Binding an LTD domain-containing protein from Adineta

How does a small protein hold on to a surface where exposed backbone, charged side chains and small nonpolar patches lie side by side? Each polar group it covers gives up water and needs a partner in return. That was the problem posed by a site of strands and loops on an LTD domain-containing protein from Adineta.

The target sequence: MEMNTNIDANASEQSNEIQAKPTVQRSAKGPVCIDECSFDGKYIQLANTSALKDADLSGWCLVRSIDNAPEISFTMPANCKLEKRKTVRIYAGNQDGGKSSCDLVSSDFDTWGVGHVIVTRLLNRDKDEKAVHIQRFLS

The starting minibinder, 84 residues long: SNNSNYDVTFTFELTLEDLEDDLDEEGKELLSKLSKKDRKKHFKIFKIKSKAFLAQKPKGSPYVIRAMLLSIFKQTVKDYLASQ

The two are predicted to dock like this:
């Protein structure tokens, strides 16, 4: 009954999760970054890292390439504002429950996809690359 | 085998305008003491320091890394003003 008192159950057990993760590279040319791409292709999470300024993402586009396959994309809807210090998840279509009311759903495809080398880019309305997230899984 | 490389490389492309959006009142007050010319000089010094910081591949969430960069920016302004 006392798993919480097991040796090293507090801090050291969390280090095991690090070994299972892919390598990830992220970059951003402003406050909005691609914070997370779920390992199962369920969602992409954007974060506005500005403490003071909301971001107007209307018409911005997420573009995703997996193992050099043809890209898939999602365009942010009109009136899409990401508030300061907030996140938003964009789920692939047909996702059931577990989403907050602020999250978005892409109806264009059933999955963001999975693979070995996964490149996700955020483009503004002028198609300038504003953020990148690259996952590389072993094997 | 060896532990996988799970470290995250993160790069922010920072402009003076972008930094001003996130400065607290102390930072805005410090920056207001610089002329336009000195702001450009100070920003060049900050860019060198930020590049060195990011080259060490700091760990943390994007929020933490951005907060650290803002702190470096404020300290760089303080050091510059003290050197005048």
């Amino acid at each position: 009954m006392e798993m919480n008192t097991n040796i090293d159950a507090n801090a050291s057990e969390q280090s095991n999760e690090i070994q299972a993760k892919p390598t990830v590279q992220r970059s951003a040319k402003g406050p909005v970054c691609i914070d997370e791409c779920s390992f199962d292709g369920k969602y992409i999470q954007l974060a506005n890292t500005s403490a003071l300024k909301d971001a107007d993402l209307s018409g911005w586009c997420l573009v995703r390439s997996i193992d050099n396959a043809p890209e898939i994309s999602f365009t942010m809807p009109a009136n899409c504002k990401l508030e300061k210090r907030k996140t938003v998840r964009i789920y692939a279509g047909n996702q059931d429950g577990g989403k907050s009311s602020c999250d978005l759903v892409s109806s264009d495809f059933d999955t963001w996809g999975v693979g070995h080398v996964i490149v996700t880019r955020l483009l503004n309305r002028d198609k300038d690359e504003k953020a990148v997230h690259i996952q590389r899984f072993l094997s | 085998s060896n532990n996988s490389n799970y470290d995250v490389t993160f790069t922010f492309e920072l402009t003076l305008e972008d930094l001003e959006d996130d400065l607290d009142e102390e930072g805005k007050e410090l920056l207001s003491k610089l002329s336009k010319k000195d702001r450009k000089k100070h920003f060049k010094i900050f860019k060198i320091k930020s590049k060195a910081f990011l080259a060490q591949k700091p760990k943390g969430s994007p929020y933490v890394i951005r907060a650290m960069l803002l702190s470096i920016f404020k300290q760089t302004v303080k050091d510059y003003l003290a050197s005048q």

All structures here were predicted, and every outcome came from comparing modelled interfaces, with nothing measured.

At the start, the binder's first strand paired with the target's backbone at R26 and A28. Its helix 1 met target S50 and K53, and its helix 4 lay across the surface around target T49. Each mutant was compared with the reference, meaning the best design so far.

1. The swap D22→L changed an aspartate in binder helix 1 that lay against target S50 and hydrogen-bonded to it. Predicted binding was weaker. The mutant could not be placed reliably, so its contacts were unknown, but a leucine side chain had no way to make that bond.

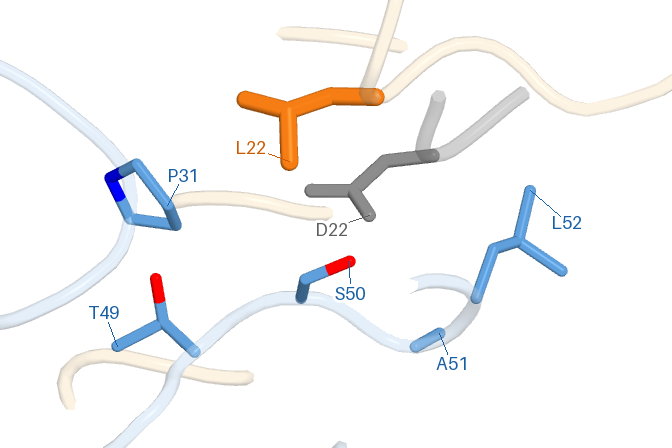
Binder D22→L near target T49, S50 and A51, with the old side chain gray, the new one orange and target residues blue. These views use one predicted model apiece and draw its polar contacts as dashes; the text goes by what most predictions agree on, which may be fewer bonds.

2. Next door, D21→Y replaced the binder aspartate that formed a salt bridge with target K53. The mutant ranked about the same and was not kept. Tyrosine still leaned on K53, while binder Y63 lost touch with target A47. The salt bridge seemed dispensable, perhaps because the ring's packing made up for it.

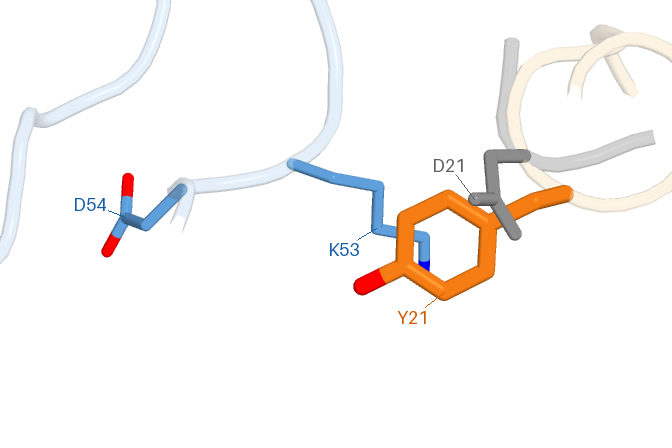
D21→Y beside target K53 and D54, with the old binder laid onto the new pose.

3. With D22→Y, an aromatic ring took the place of the aspartate bonded to target S50. The calculation strongly disfavored it. No dependable pose emerged, and a hydroxyl on a long, rigid side chain was apparently no substitute for a compact carboxylate.

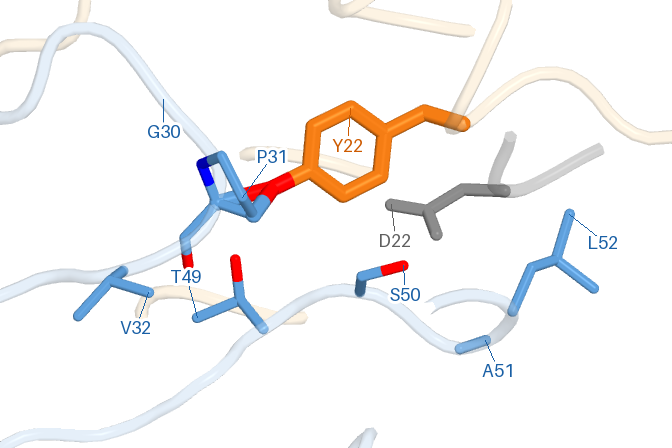
D22→Y among target P31, T49, S50 and L52.

4. The same partner of target S50 was exchanged in D22→W. This mutant came out far behind in the prediction. Its placement was uncertain too; plausibly, the bulky indole could neither fit beside the target loop nor satisfy its polar groups.

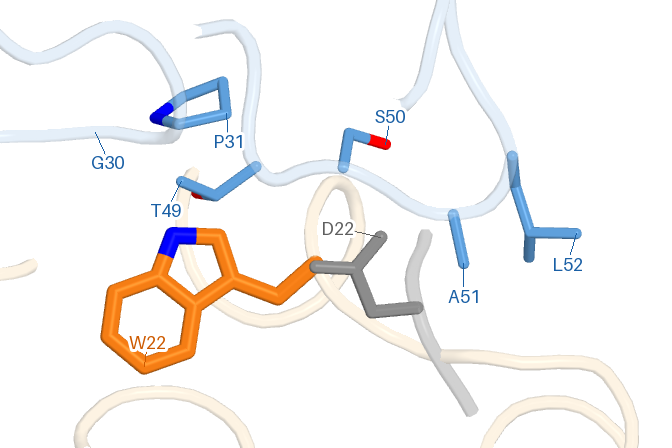
D22→W with target P31, S50, A51 and L52.

5. D22→E lengthened the acid that contacted target S50 by one methylene. It was computed to be unfavorable, and the starting design remained the reference. There was no trustworthy pose to inspect, but the result suggested that charge alone was insufficient and that reach mattered.

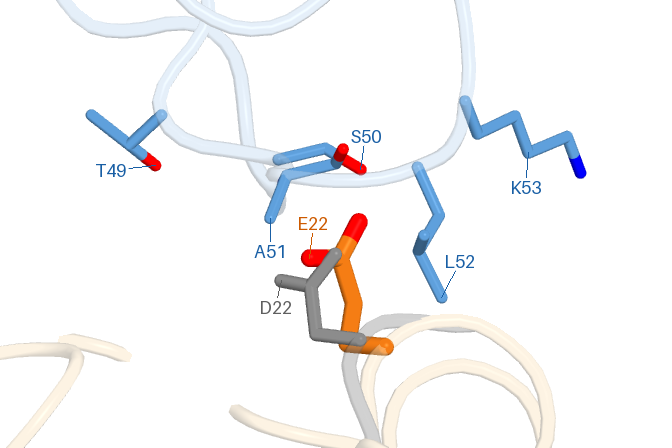
D22→E near target S50, A51 and L52, with the mutant laid onto the earlier design's pose.

6. On the binder's strand, F12→T removed a ring that rested on target A28. Predicted binding was essentially unchanged, so phenylalanine stayed. Threonine hydrogen-bonded to the A28 backbone and binder F10 gained contact with A28, while binder Y63 left target A47. These gains and losses may have cancelled.

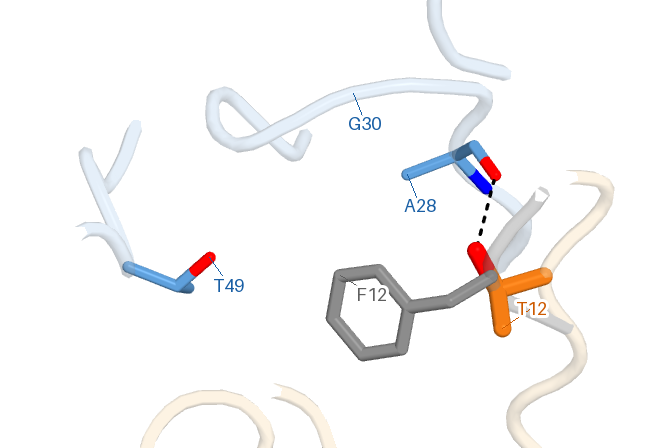
F12→T beside target A28, G30 and T49.

7. F10→S put a small polar residue where a ring on the binder's strand had lain against target R26. The mutant ranked level with the reference and was set aside. Serine made a hydrogen bond to R26, apparently an even trade for the lost packing.

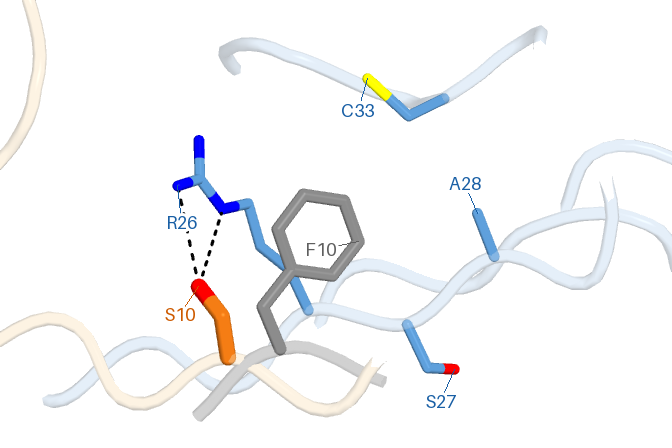
F10→S with target R26, S27, A28 and C33.

8. T11→I altered a binder residue whose backbone paired with target R26 and A28. The calculation was indifferent, and threonine was retained. The pairing survived, as one would expect with another strand-friendly, beta-branched residue. Isoleucine also touched target S27, while binder Y63 lost target A47.

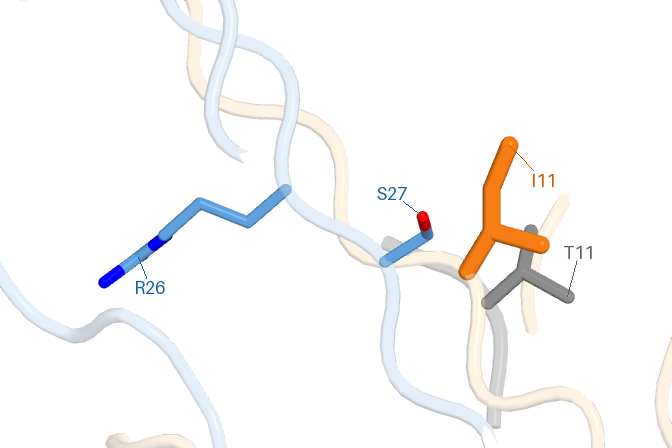
T11→I alongside target R26 and S27.

9. In binder helix 4, R66→Y replaced an arginine that lay over target P31 and T49. Predicted binding was stronger, and this mutant became the reference. Tyrosine covered the same residues, and binder L14 now reached target G30. A flat ring probably suited this uncharged patch better than a flexible, charged chain.

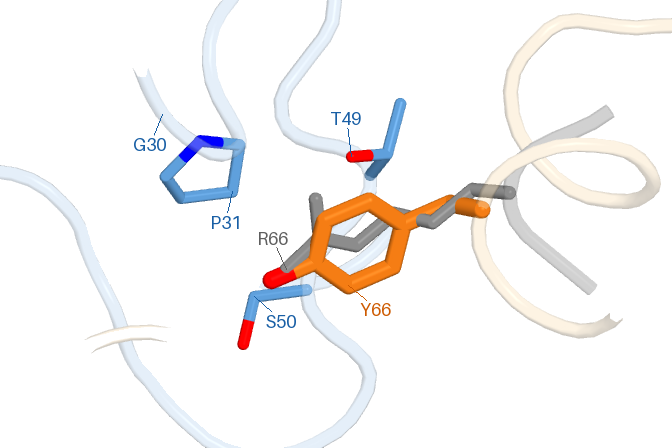
R66→Y near target G30, P31 and T49.

10. On that background, F10→Y added a hydroxyl to the ring beside target R26. The mutant ranked far worse. No reliable pose was available to explain why. Since serine had been tolerated, the trouble may have been a hydroxyl held at the far end of a rigid ring.

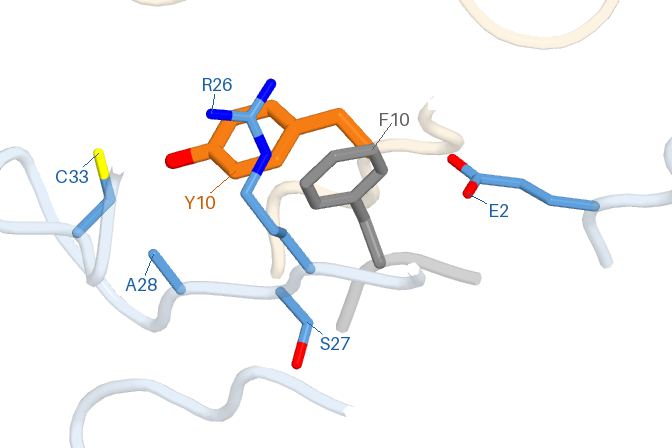
F10→Y with target R26, A28 and C33.

11. Y63→F took the hydroxyl off a helix 4 tyrosine that touched target T49 and R85. The swap was favored by the calculation and joined Y66 in the reference. Phenylalanine kept those neighbors and added target A47 and T87, while binder D22 gained hydrogen bonds to the backbone of target A51 and L52. With no hydroxyl to accommodate, the ring presumably settled more snugly.

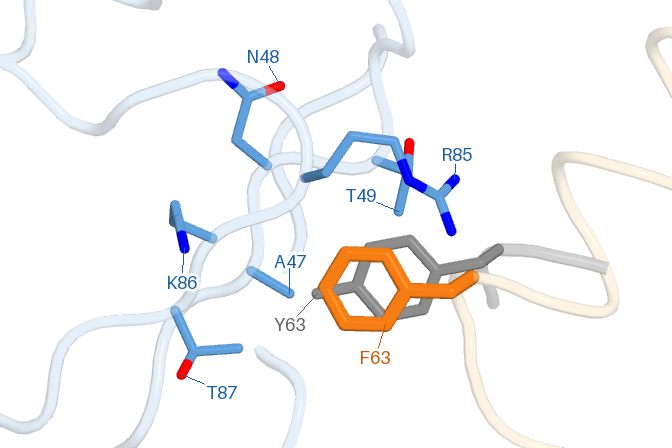
Y63→F among target A47, T49, R85 and T87.

12. T9→Y enlarged a binder strand residue that, in this model of the reference, only grazed target Q25 and R26. It came out behind in the prediction. Yet tyrosine lay against target T23 and Q25, and its backbone paired with target V24 and R26. The contacts did not explain the loss.

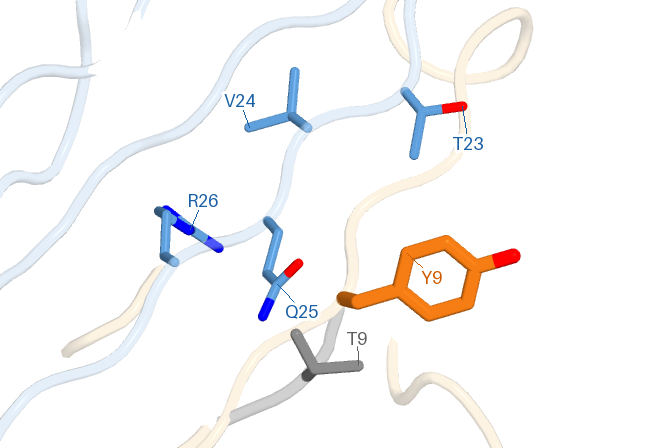
T9→Y along target T23, V24, Q25 and R26.

13. D22→Q replaced the aspartate that by now nestled against target S50 and A51, bonding to S50 and to the backbone of A51 and L52. Predicted binding was much weaker. Glutamine kept a bond to S50 and touched target P31, and binder F63 gained target N48, but the bonds to the loop backbone vanished. As the other swaps here had suggested, the loop seemed to need a short carboxylate.

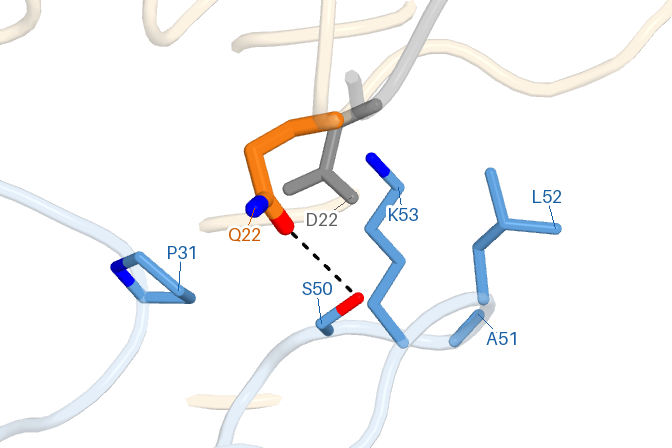
D22→Q beside target P31, S50, A51 and L52.

14. Y66→R restored arginine in place of the binder tyrosine, which in this comparison rested on target T49. The reversal was computed to be unfavorable, so tyrosine stayed. Arginine touched target P31 and T49, but binder L14 lost target G30, and binder D22 lost its bond to target L52. The ring may therefore have helped to seat neighboring parts of the binder.

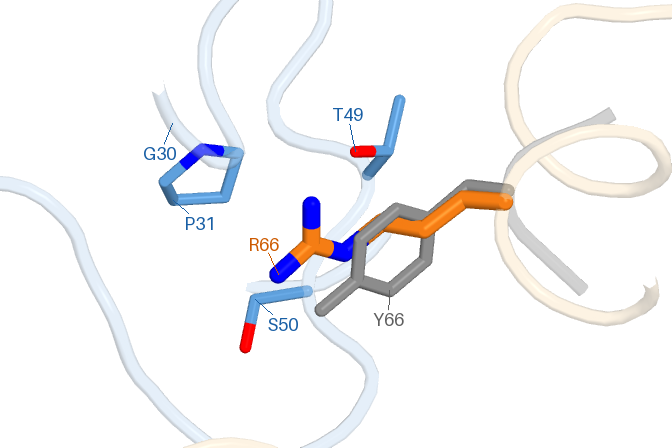
Y66→R near target G30, P31 and T49.

15. F10→Q exchanged the ring against target R26 for a flexible amide. The mutant came out far ahead in the prediction and became the reference. Glutamine both lay along R26 and hydrogen-bonded to it. That combination likely mattered, since phenylalanine had offered only the packing and serine, on an earlier background, only the bond.

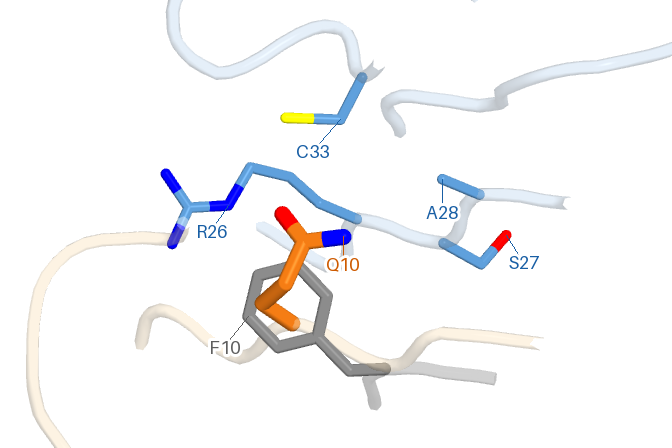
F10→Q with target R26, S27, A28 and C33.

16. S1→N changed the binder's first residue, which had no lasting contact with the target. The ranking hardly moved, and serine was kept. Asparagine found no steady partner either, as seemed natural for a loose chain end.

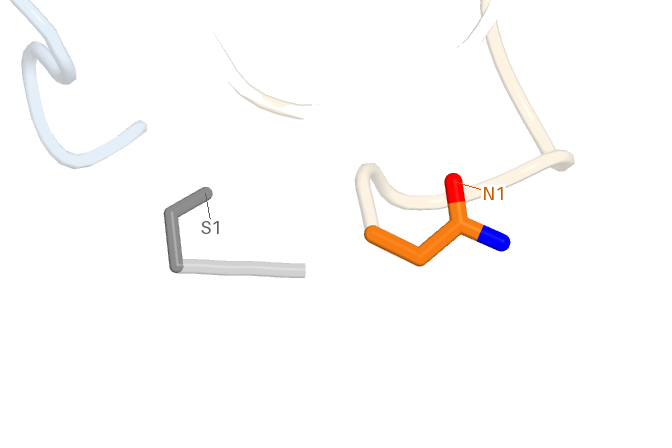
S1→N with the old binder laid onto the new pose and no target residue near enough to draw.

17. D21→E lengthened the binder acid that paired with target K53. The swap was computed to be neutral and was not carried forward. Glutamate preserved the packing and the salt bridge, and binder N2 picked up target F39. A flexible lysine could probably accommodate either length.

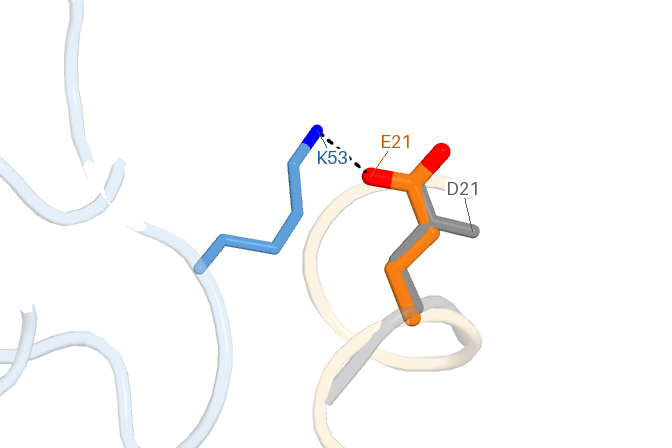
D21→E beside target K53.

The best design overall was mutant 15, which carried R66→Y, Y63→F and F10→Q. It ranked far better than the start, and its interface was predicted with confidence.

Its sequence: SNNSNYDVTQTFELTLEDLEDDLDEEGKELLSKLSKKDRKKHFKIFKIKSKAFLAQKPKGSPFVIYAMLLSIFKQTVKDYLASQ

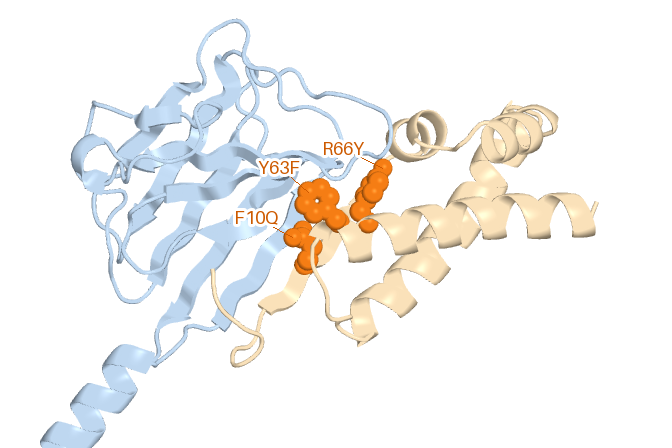
The whole final complex, with the target pale blue, the binder pale orange and the side chains that differ from the start as orange spheres.

So what did this target want? The predictions favored a binder strand, around T9 to E13, paired backbone to backbone with the target from V24 to G30. On that strand, position 10 did best with glutamine, able both to pack against target R26 and to bond to it. In helix 4 they favored aromatic rings: phenylalanine at 63, against target A47, T49, R85 and T87, and tyrosine at 66, over target P31 and T49. In helix 1 they favored aspartate at 22, bonded to target S50 and the loop backbone beyond it.

The calculation disfavored every replacement tried for binder D22, even glutamate, along with tyrosine at 9 or 10, and it ranked tyrosine at 63 and arginine at 66 below the alternatives. Binder positions 1, 11, 12 and 21 tolerated the swaps tried without benefit. Added bulk was no guide to stronger predicted binding; the gains appeared to come from matching a side chain's reach and polarity to the patch it faced.